# Mutating a nanobody against a Shewanella GIY-YIG protein

The target was a GIY-YIG domain-containing protein from Shewanella.

Target sequence: MTTSKKPAIVASAWFLYMVKCHNGHLYTGVTTDVSRRFAEHQAGGVKAAKFLKGKGPLTLVYQESQPDRSRALKREIAVKKLTRKQKLAMIASYENAQAKAT

Starting nanobody, numbered sequentially along the chain: EVQLVESGGGVVQPGGSLRLSCAASGFTISSYYMAWYRQAAGIERELIASIDVGGHTDYVDSVKGRFTISRDNSENTMYLQMNSLRAEDTGLYYCARMAFTPSEDLYWGQGTLVTVSS

A model of the two together, with the target as the first chain:
């Protein structure tokens, strides 16, 4: 009988996320705080990514934890190379998982 | 209740192969970002392979080309195929269900031991 427990490593402080623009374009980023970073993008000020300025309304459509900054950056590079179809599949699976979480 | 049960570890000579299994219950394995970690004596657990919800895999450099992560949704099971094993691959191997959001917990099992020795 195996009981799942918190990992021996510290809970992740890094996340990869995706934002959908009004026109449907997808933006990939990494951060330690998805809620704060998305709010910065939505506000459109100096902290917002240049790619996202003027492309609102924005929607946060995906996030995943990463164990540290180095792996988050590696994952960001990998996700940016994916096709749009592949990214949409990730988003759909994430949405299904969030709907089933209890 | 979420459970992850690793199996398939054992003793193998350098150059040999093993296939590890991670049987999941309490959730659908294909709906989560999943990973394999390993822990050598006196070292923190390290993430060595991962498979995301879209099926994309990633590996640390030390195992690329030798290890393959996969899953079988009909069996609700994740696998790690380990080929060309080396002494430095010796350790306790854990499967993990990664968190999507900060409010979610990481889960993993008790691990399965892999020993690579001559």
């Amino acid at each position: 009988m195996t009981t799942s427990k918190k990992p021996a490593i510290v809970a992740s402080a890094w996340f990869l996320y995706m934002v959908k623009c009004h026109n449907g374009h997808l933006y990939t980023g990494v951060t330690t705080d998805v809620s704060r970073r998305f709010a910065e993008h939505q506000a459109g000020g100096v902290k917002a990514a240049k790619f996202l300025k003027g492309k609102g309304p924005l929607t946060l459509v995906y996030q995943e934890s990463q164990p540290d900054r180095s792996r988050a950056l590696k994952r960001e590079i990998a996700v940016k190379k994916l096709t749009r179809k592949q990214k949409l599949a990730m988003i759909a699976s994430y949405e299904n998982a969030q709907a089933k979480a209890t | 209740e979420v459970q992850l049960v690793e199996s398939g570890g054992g003793v193998v000579q350098p150059g040999g192969s093993l296939r590890l299994s991670c049987a999941a219950s309490g959730f659908t394995i294909s709906s989560y970002y999943m990973a394999w970690y390993r822990q050598a004596a006196g070292i923190e657990r390290e993430l060595i392979a991962s498979i995301d919800v879209g099926g994309h895999t990633d590996y640390v450099d030390s195992v690329k080309g030798r290890f393959t992560i996969s899953r079988d949704n009909s069996e609700n099971t994740m696998y790690l195929q380990m080929n060309s094993l080396r002494a430095e691959d010796t350790g306790l191997y854990y499967c993990a269900r990664m968190a999507f959001t900060p409010s979610e917990d990481l889960y993993w099992g008790q691990g399965t031991l892999v020993t690579v020795s001559s």

All structures and binding effects here are computed estimates that only experiments could confirm.

## 1. H56E + M98Q + F100M

Once H56E + M98Q + F100M was introduced, the binder was predicted to bind more loosely. CDR2 gained an acid, while CDR3 gained an amide and lost an aromatic ring. Neither this variant nor the start could be placed reliably on the target, so contacts offered no explanation. The start remained the current lead.

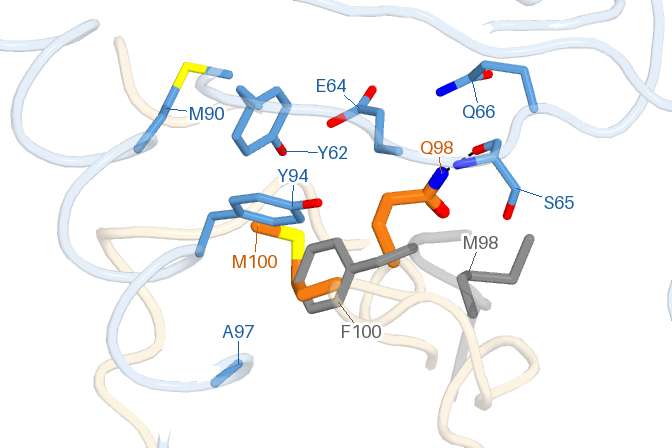
F100M and M98Q, with old side chains in gray, new ones in orange and target residues including E64, S65 and Y94 in blue. Dashes in these pictures mark polar contacts in a single prediction; the text counts only contacts that most of the models share.

## 2. D52M + H56L + Y107T

The binder carrying D52M + H56L + Y107T underperformed the current lead in predicted binding. Hydrophobic side chains replaced polar ones in CDR2, and a CDR3 tyrosine shrank to threonine. With the binding mode unresolved, the cause was unclear.

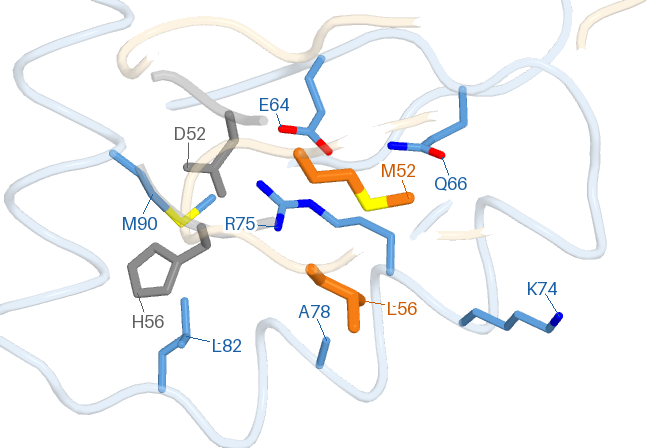
D52M and H56L with target residues K74, R75 and A78.

## 3. M98Y + A99H + F100N

M98Y + A99H + F100N was expected to weaken the complex. It put rings at CDR3 positions 98 and 99 and a small amide at 100, without producing a dependable model of the interface.

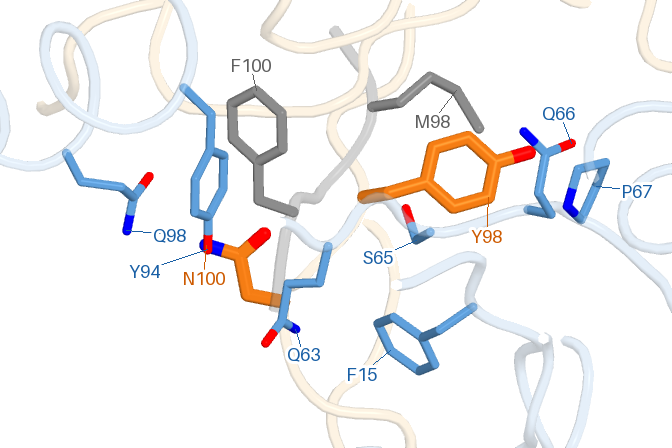
F100N and M98Y with target residues S65, P67 and Y94.

## 4. S31T + Y33P + P102T

With S31T + Y33P + P102T, predicted affinity fell. Proline restricts the backbone, so adding one to CDR1 and removing one from CDR3 may have reshaped both loops, though there were no trustworthy contacts to check.

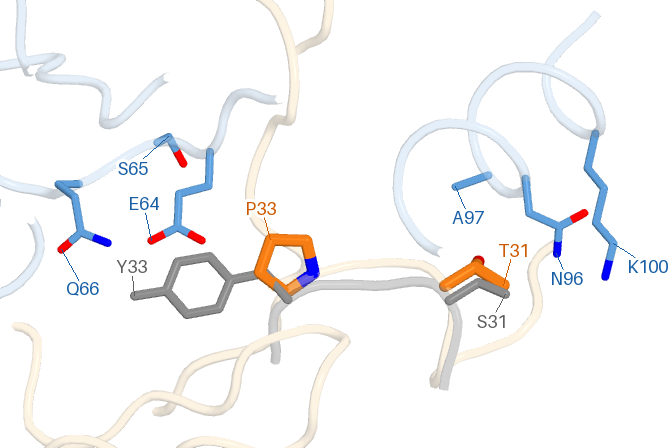
Y33P and S31T with target residues E64, S65 and A97.

## 5. Y33T + H56Q + P102M

After Y33T + H56Q + P102M, the binder was modelled to hold the target more loosely. Each CDR lost a ring, and the nanobody's placement stayed uncertain.

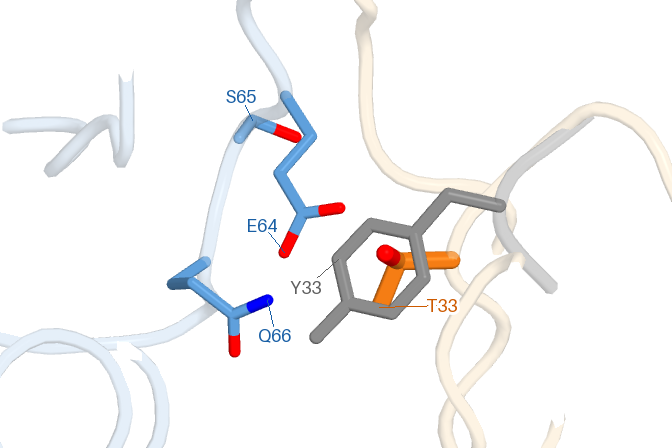
Y33T with target residues E64, S65 and Q66.

## 6. H56F + E104S + L106I

The H56F + E104S + L106I variant trailed the current lead in computed binding. A more hydrophobic CDR2 and a less acidic CDR3 gave no clear binding mode, and the starting sequence was kept.

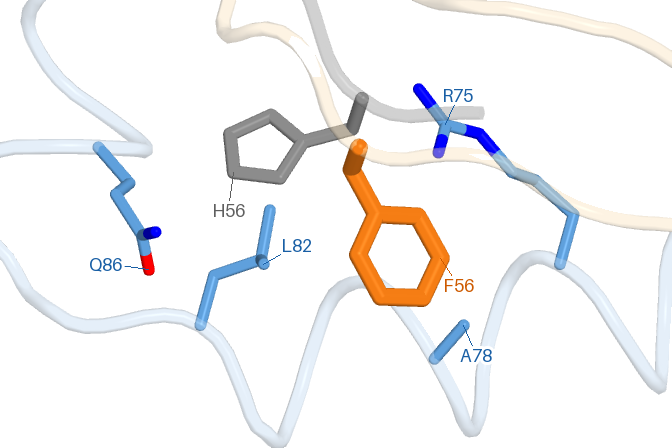
H56F with target residues R75, A78 and L82.

## 7. Y33N + F100L + L106T

Y33N + F100L + L106T was expected to strengthen the complex, and it became the current lead.

Unlike the start, this nanobody had a well-defined position. Its N33, in CDR1, hydrogen-bonded to target E64 and the backbone of target S65, both in a strand. In CDR3, L100 made a backbone-to-backbone hydrogen bond with target E64 and rested against E64 and the helical Y94. Binder T106 only grazed target V10.

An exposed strand offers hydrogen-bonding groups to a partner that can get close, and smaller side chains at 33 and 100 may have allowed that approach. The mutations came together, however, so none could be credited alone.

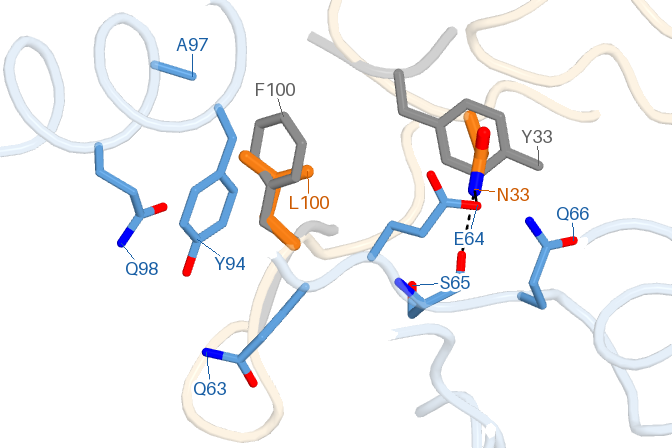
F100L and Y33N with target residues E64, S65 and Y94.

## 8. V53L + P102Y

With V53L + P102Y, predicted affinity fell steeply. Binder V53 had lightly brushed target Y62, E64 and R75, while P102 had sat against target F15 and V34. The variant lost its defined position, perhaps because larger side chains crowded the interface or CDR3 missed proline's rigidity.

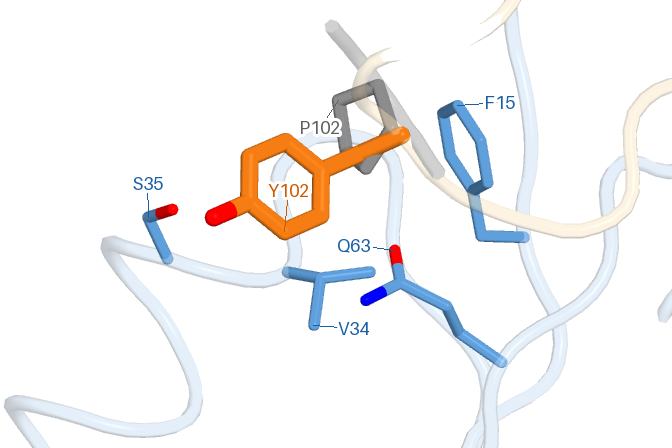
P102Y with target residues F15 and V34.

## 9. N33L + V53W

Once N33L + V53W was in place, predicted binding was far looser and the docking became uncertain. Leucine is close to asparagine in size, but its side chain cannot hydrogen-bond to target E64 or S65. Tryptophan may also have been too bulky for the spot where binder V53 had made only glancing contact.

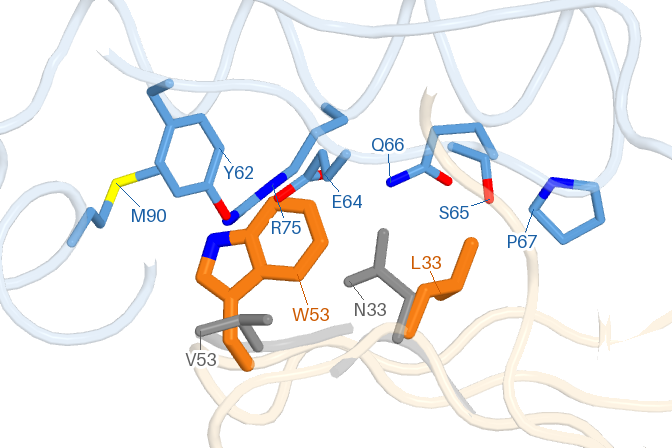
N33L and V53W laid onto the current lead's pose, with target residues Y62, E64, S65 and R75.

## 10. S50A + A99V + E104D

The binder carrying S50A + A99V + E104D fell far short of the current lead in predicted binding, with no reliable placement. Binder S50 had skimmed target P67 and R71, and E104 had just reached target Q98. Binder A99 had been more closely engaged, its backbone hydrogen-bonding to target S65. A branched valine could have disturbed that pairing, although this variant did not isolate it.

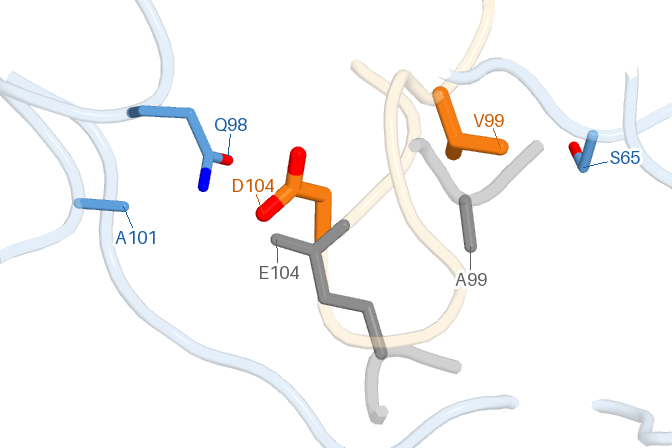
A99V and E104D with target residues S65 and Q98.

## 11. D52N + D105S

D52N + D105S was expected to weaken the complex greatly, and left the interface unresolved. Binder D52 had lain against the target's helical R75 and formed a salt bridge with it, whereas D105 had no consistent partner. Asparagine keeps aspartate's shape without its charge, making the lost bridge a plausible cause.

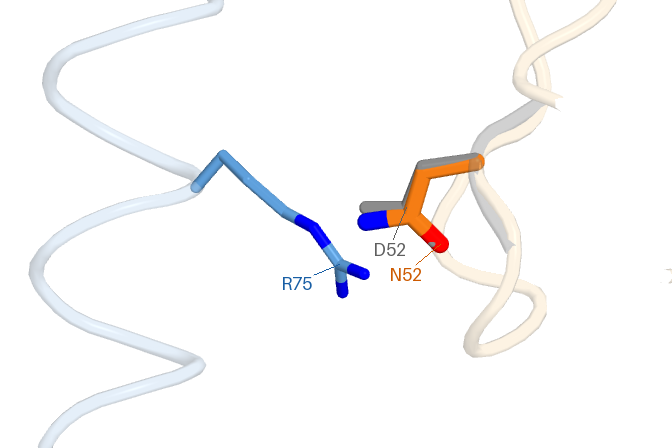
D52N laid onto the current lead's pose, with target residue R75.

## 12. D105P

With D105P alone, computed affinity dropped sharply and the nanobody no longer docked convincingly. Binder D105 had made no lasting contact, so lost interactions did not explain this. Proline may instead have forced an unsuitable shape on CDR3.

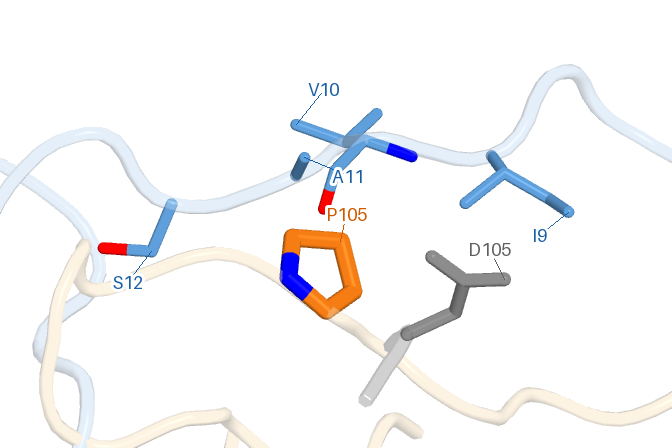
D105P laid onto the current lead's pose, with target residues I9 to S12.

## 13. D105S + T106S

After D105S + T106S, the binder was predicted to bind more loosely, in an uncertain orientation. These CDR3 positions had offered only a faint touch on target V10. The lost charge or threonine branching may have mattered more to the loop's own conformation.

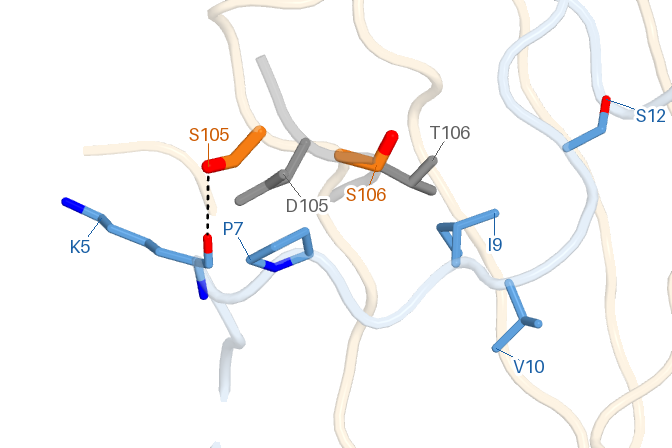
T106S and D105S with target residues P7, I9 and V10.

## 14. S50D + D105Y

The S50D + D105Y variant underperformed the current lead in modelled binding. An acid at binder position 50 might have suited nearby target R71, and tyrosine gave the unengaged position 105 more surface. Yet no dependable arrangement emerged, and the contacts could not say which mutation was responsible.

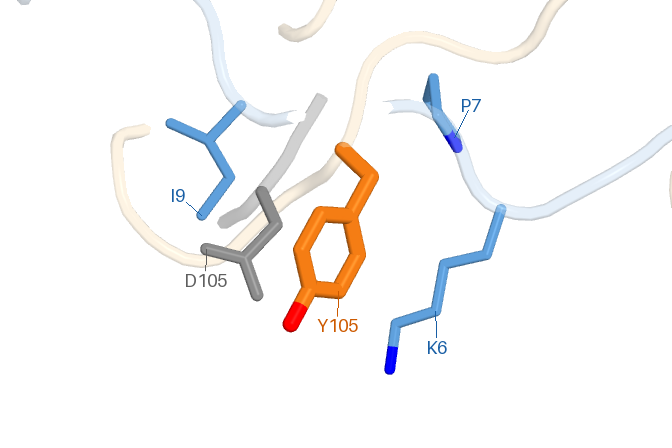
D105Y with target residues K6, P7 and I9.

## 15. Y32R + D52S + P102I

Y32R + D52S + P102I was expected to leave the complex much weaker. Each original residue had a target partner: Y32 had met A97, D52 had paired with R75, and P102 had leaned on F15 and V34. Disrupting any of these could have cost the binder its defined position.

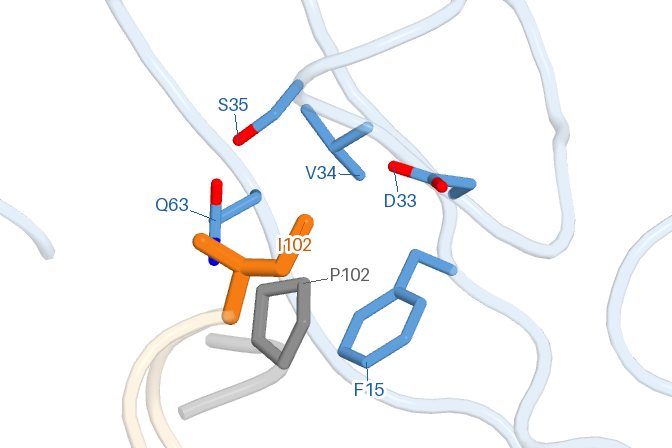
P102I with target residues F15, V34 and Q63.

## 16. N33I + G54A

With N33I + G54A, predicted affinity fell a long way and the binding mode became unclear. Binder G54 had scarcely reached target R75. Like leucine earlier, isoleucine removed the amide that bonded to target E64 and S65, suggesting that position 33 needed its hydrogen bonds, though neither substitution was tested alone.

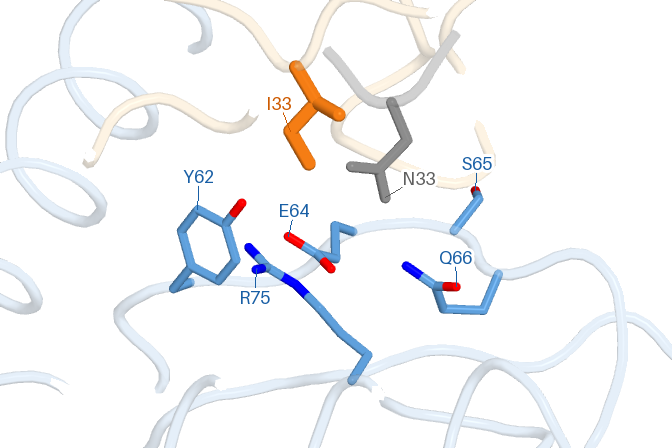
N33I with target residues Y62, E64 and S65.

## 17. A99M + T101E + D105E

Once it carried A99M + T101E + D105E, the binder was predicted to bind far more loosely and could not be placed with confidence. Its A99 had bonded to target S65, and T101 had nestled against target Q63 and Y94. Added bulk and charge along this close-fitting stretch seemed likelier causes than lengthening the unpartnered D105. Variant 7 remained the current lead.

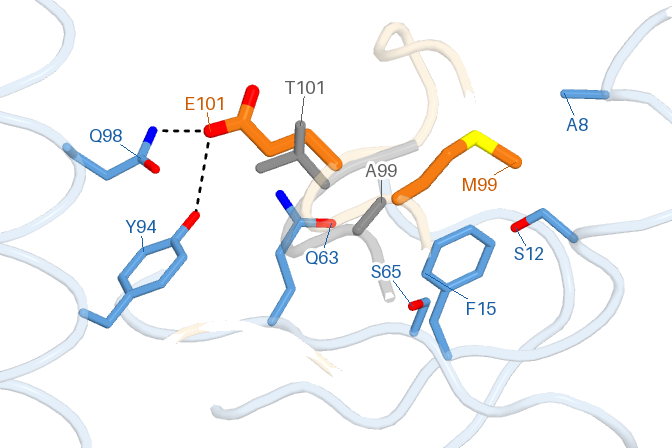
T101E and A99M with target residues Q63, S65 and Y94.

## 18. L100Y

The binder carrying L100Y far outperformed the current lead in predicted binding, and replaced it.

Leucine had contacted target E64 and Y94. Tyrosine kept both and added Y62 and A97, spanning the target's strand and helix, while its backbone hydrogen bond moved from target E64 to S65. A broad ring with a polar tip plausibly suited this partly aromatic, partly polar surface.

The whole nanobody shifted too. Its N33 lost the bond to target S65 but gained one to Y62, and V53 settled against target M90 and S93. Binder D58 and M98 gave up their packing against target R71 and P67, respectively. The gain belonged to a single mutation, but probably reflected this wider rearrangement as well.

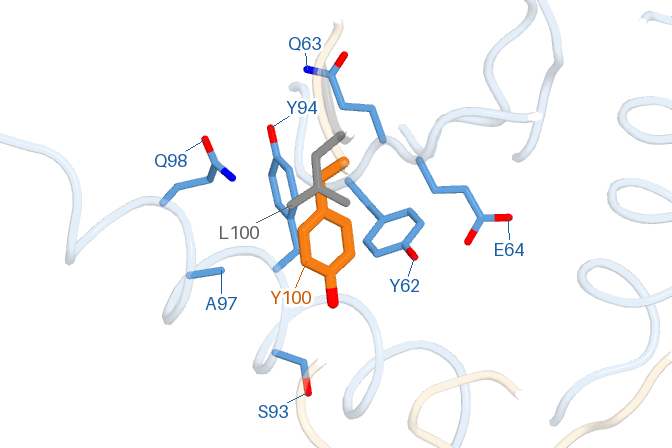
L100Y with target residues Y62, E64, Y94 and A97.

## 19. G54V + D105Y

G54V + D105Y was expected to strengthen the complex, and both mutations were kept.

In the shifted arrangement, binder G54 had no regular partner, whereas valine supplied a hydrophobic side chain against the target's helical Q86 and M90. Binder D105 had by now formed a salt bridge with target K6. Tyrosine traded it for packing along K5, K6 and P7, whose hydrocarbon portions can support an aromatic ring.

Elsewhere, the backbone of binder L4 bonded to target T3, P102 met target I9, and E104 paired backbones with target A8. Binder N33 lost its bond to target Y62. D105Y had also appeared in the poorer variant 14, so its value may have depended on the binding geometry or the accompanying mutation.

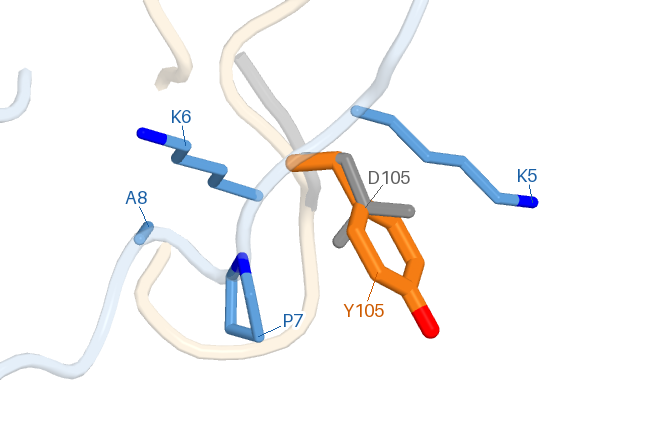
D105Y with target residues K5, K6, P7 and A8.

## What this target wants from a binder

Variant 19 was the best overall, with a confidently modelled interface and far better predicted binding than the start. It carried Y33N + G54V + F100Y + D105Y + L106T.

Final sequence: EVQLVESGGGVVQPGGSLRLSCAASGFTISSYNMAWYRQAAGIERELIASIDVVGHTDYVDSVKGRFTISRDNSENTMYLQMNSLRAEDTGLYYCARMAYTPSEYTYWGQGTLVTVSS

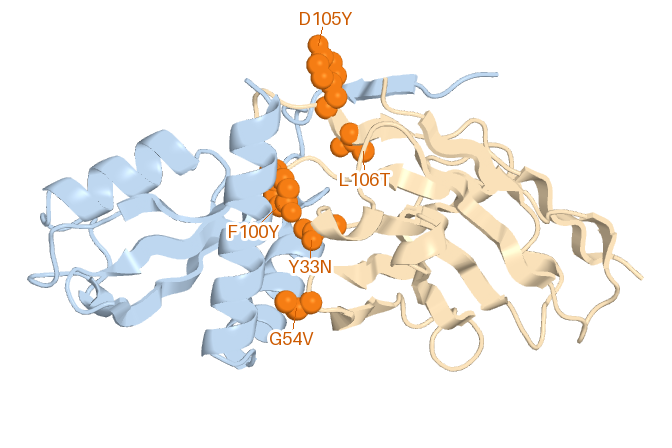
The whole final complex, with the target in pale blue, the binder in pale orange and side chains that differ from the start as orange spheres.

The predictions favored a CDR3 that paired its backbone with the target's. Binder A99 and Y100 bonded to target S65, while E104, T106 and framework W108 bonded to target A8, K6 and S4. Tyrosine at binder position 100 had the clearest support of any side chain. Around it, the best design kept a small A99, a compact T101 and a rigid P102, with an aromatic Y105 against the target's N-terminal segment.

In the other loops, the predictions favored an amide at 33 for target E64, and modest hydrophobic side chains at 53 and 54 for the helix around target M90. Acidic D52 and D58 complemented target R75 and K74.

They disfavored proline at 105 most directly. Evidence from combined mutations also argued against hydrophobic residues at 33, removing the charge at 52, enlarging 99 or replacing P102.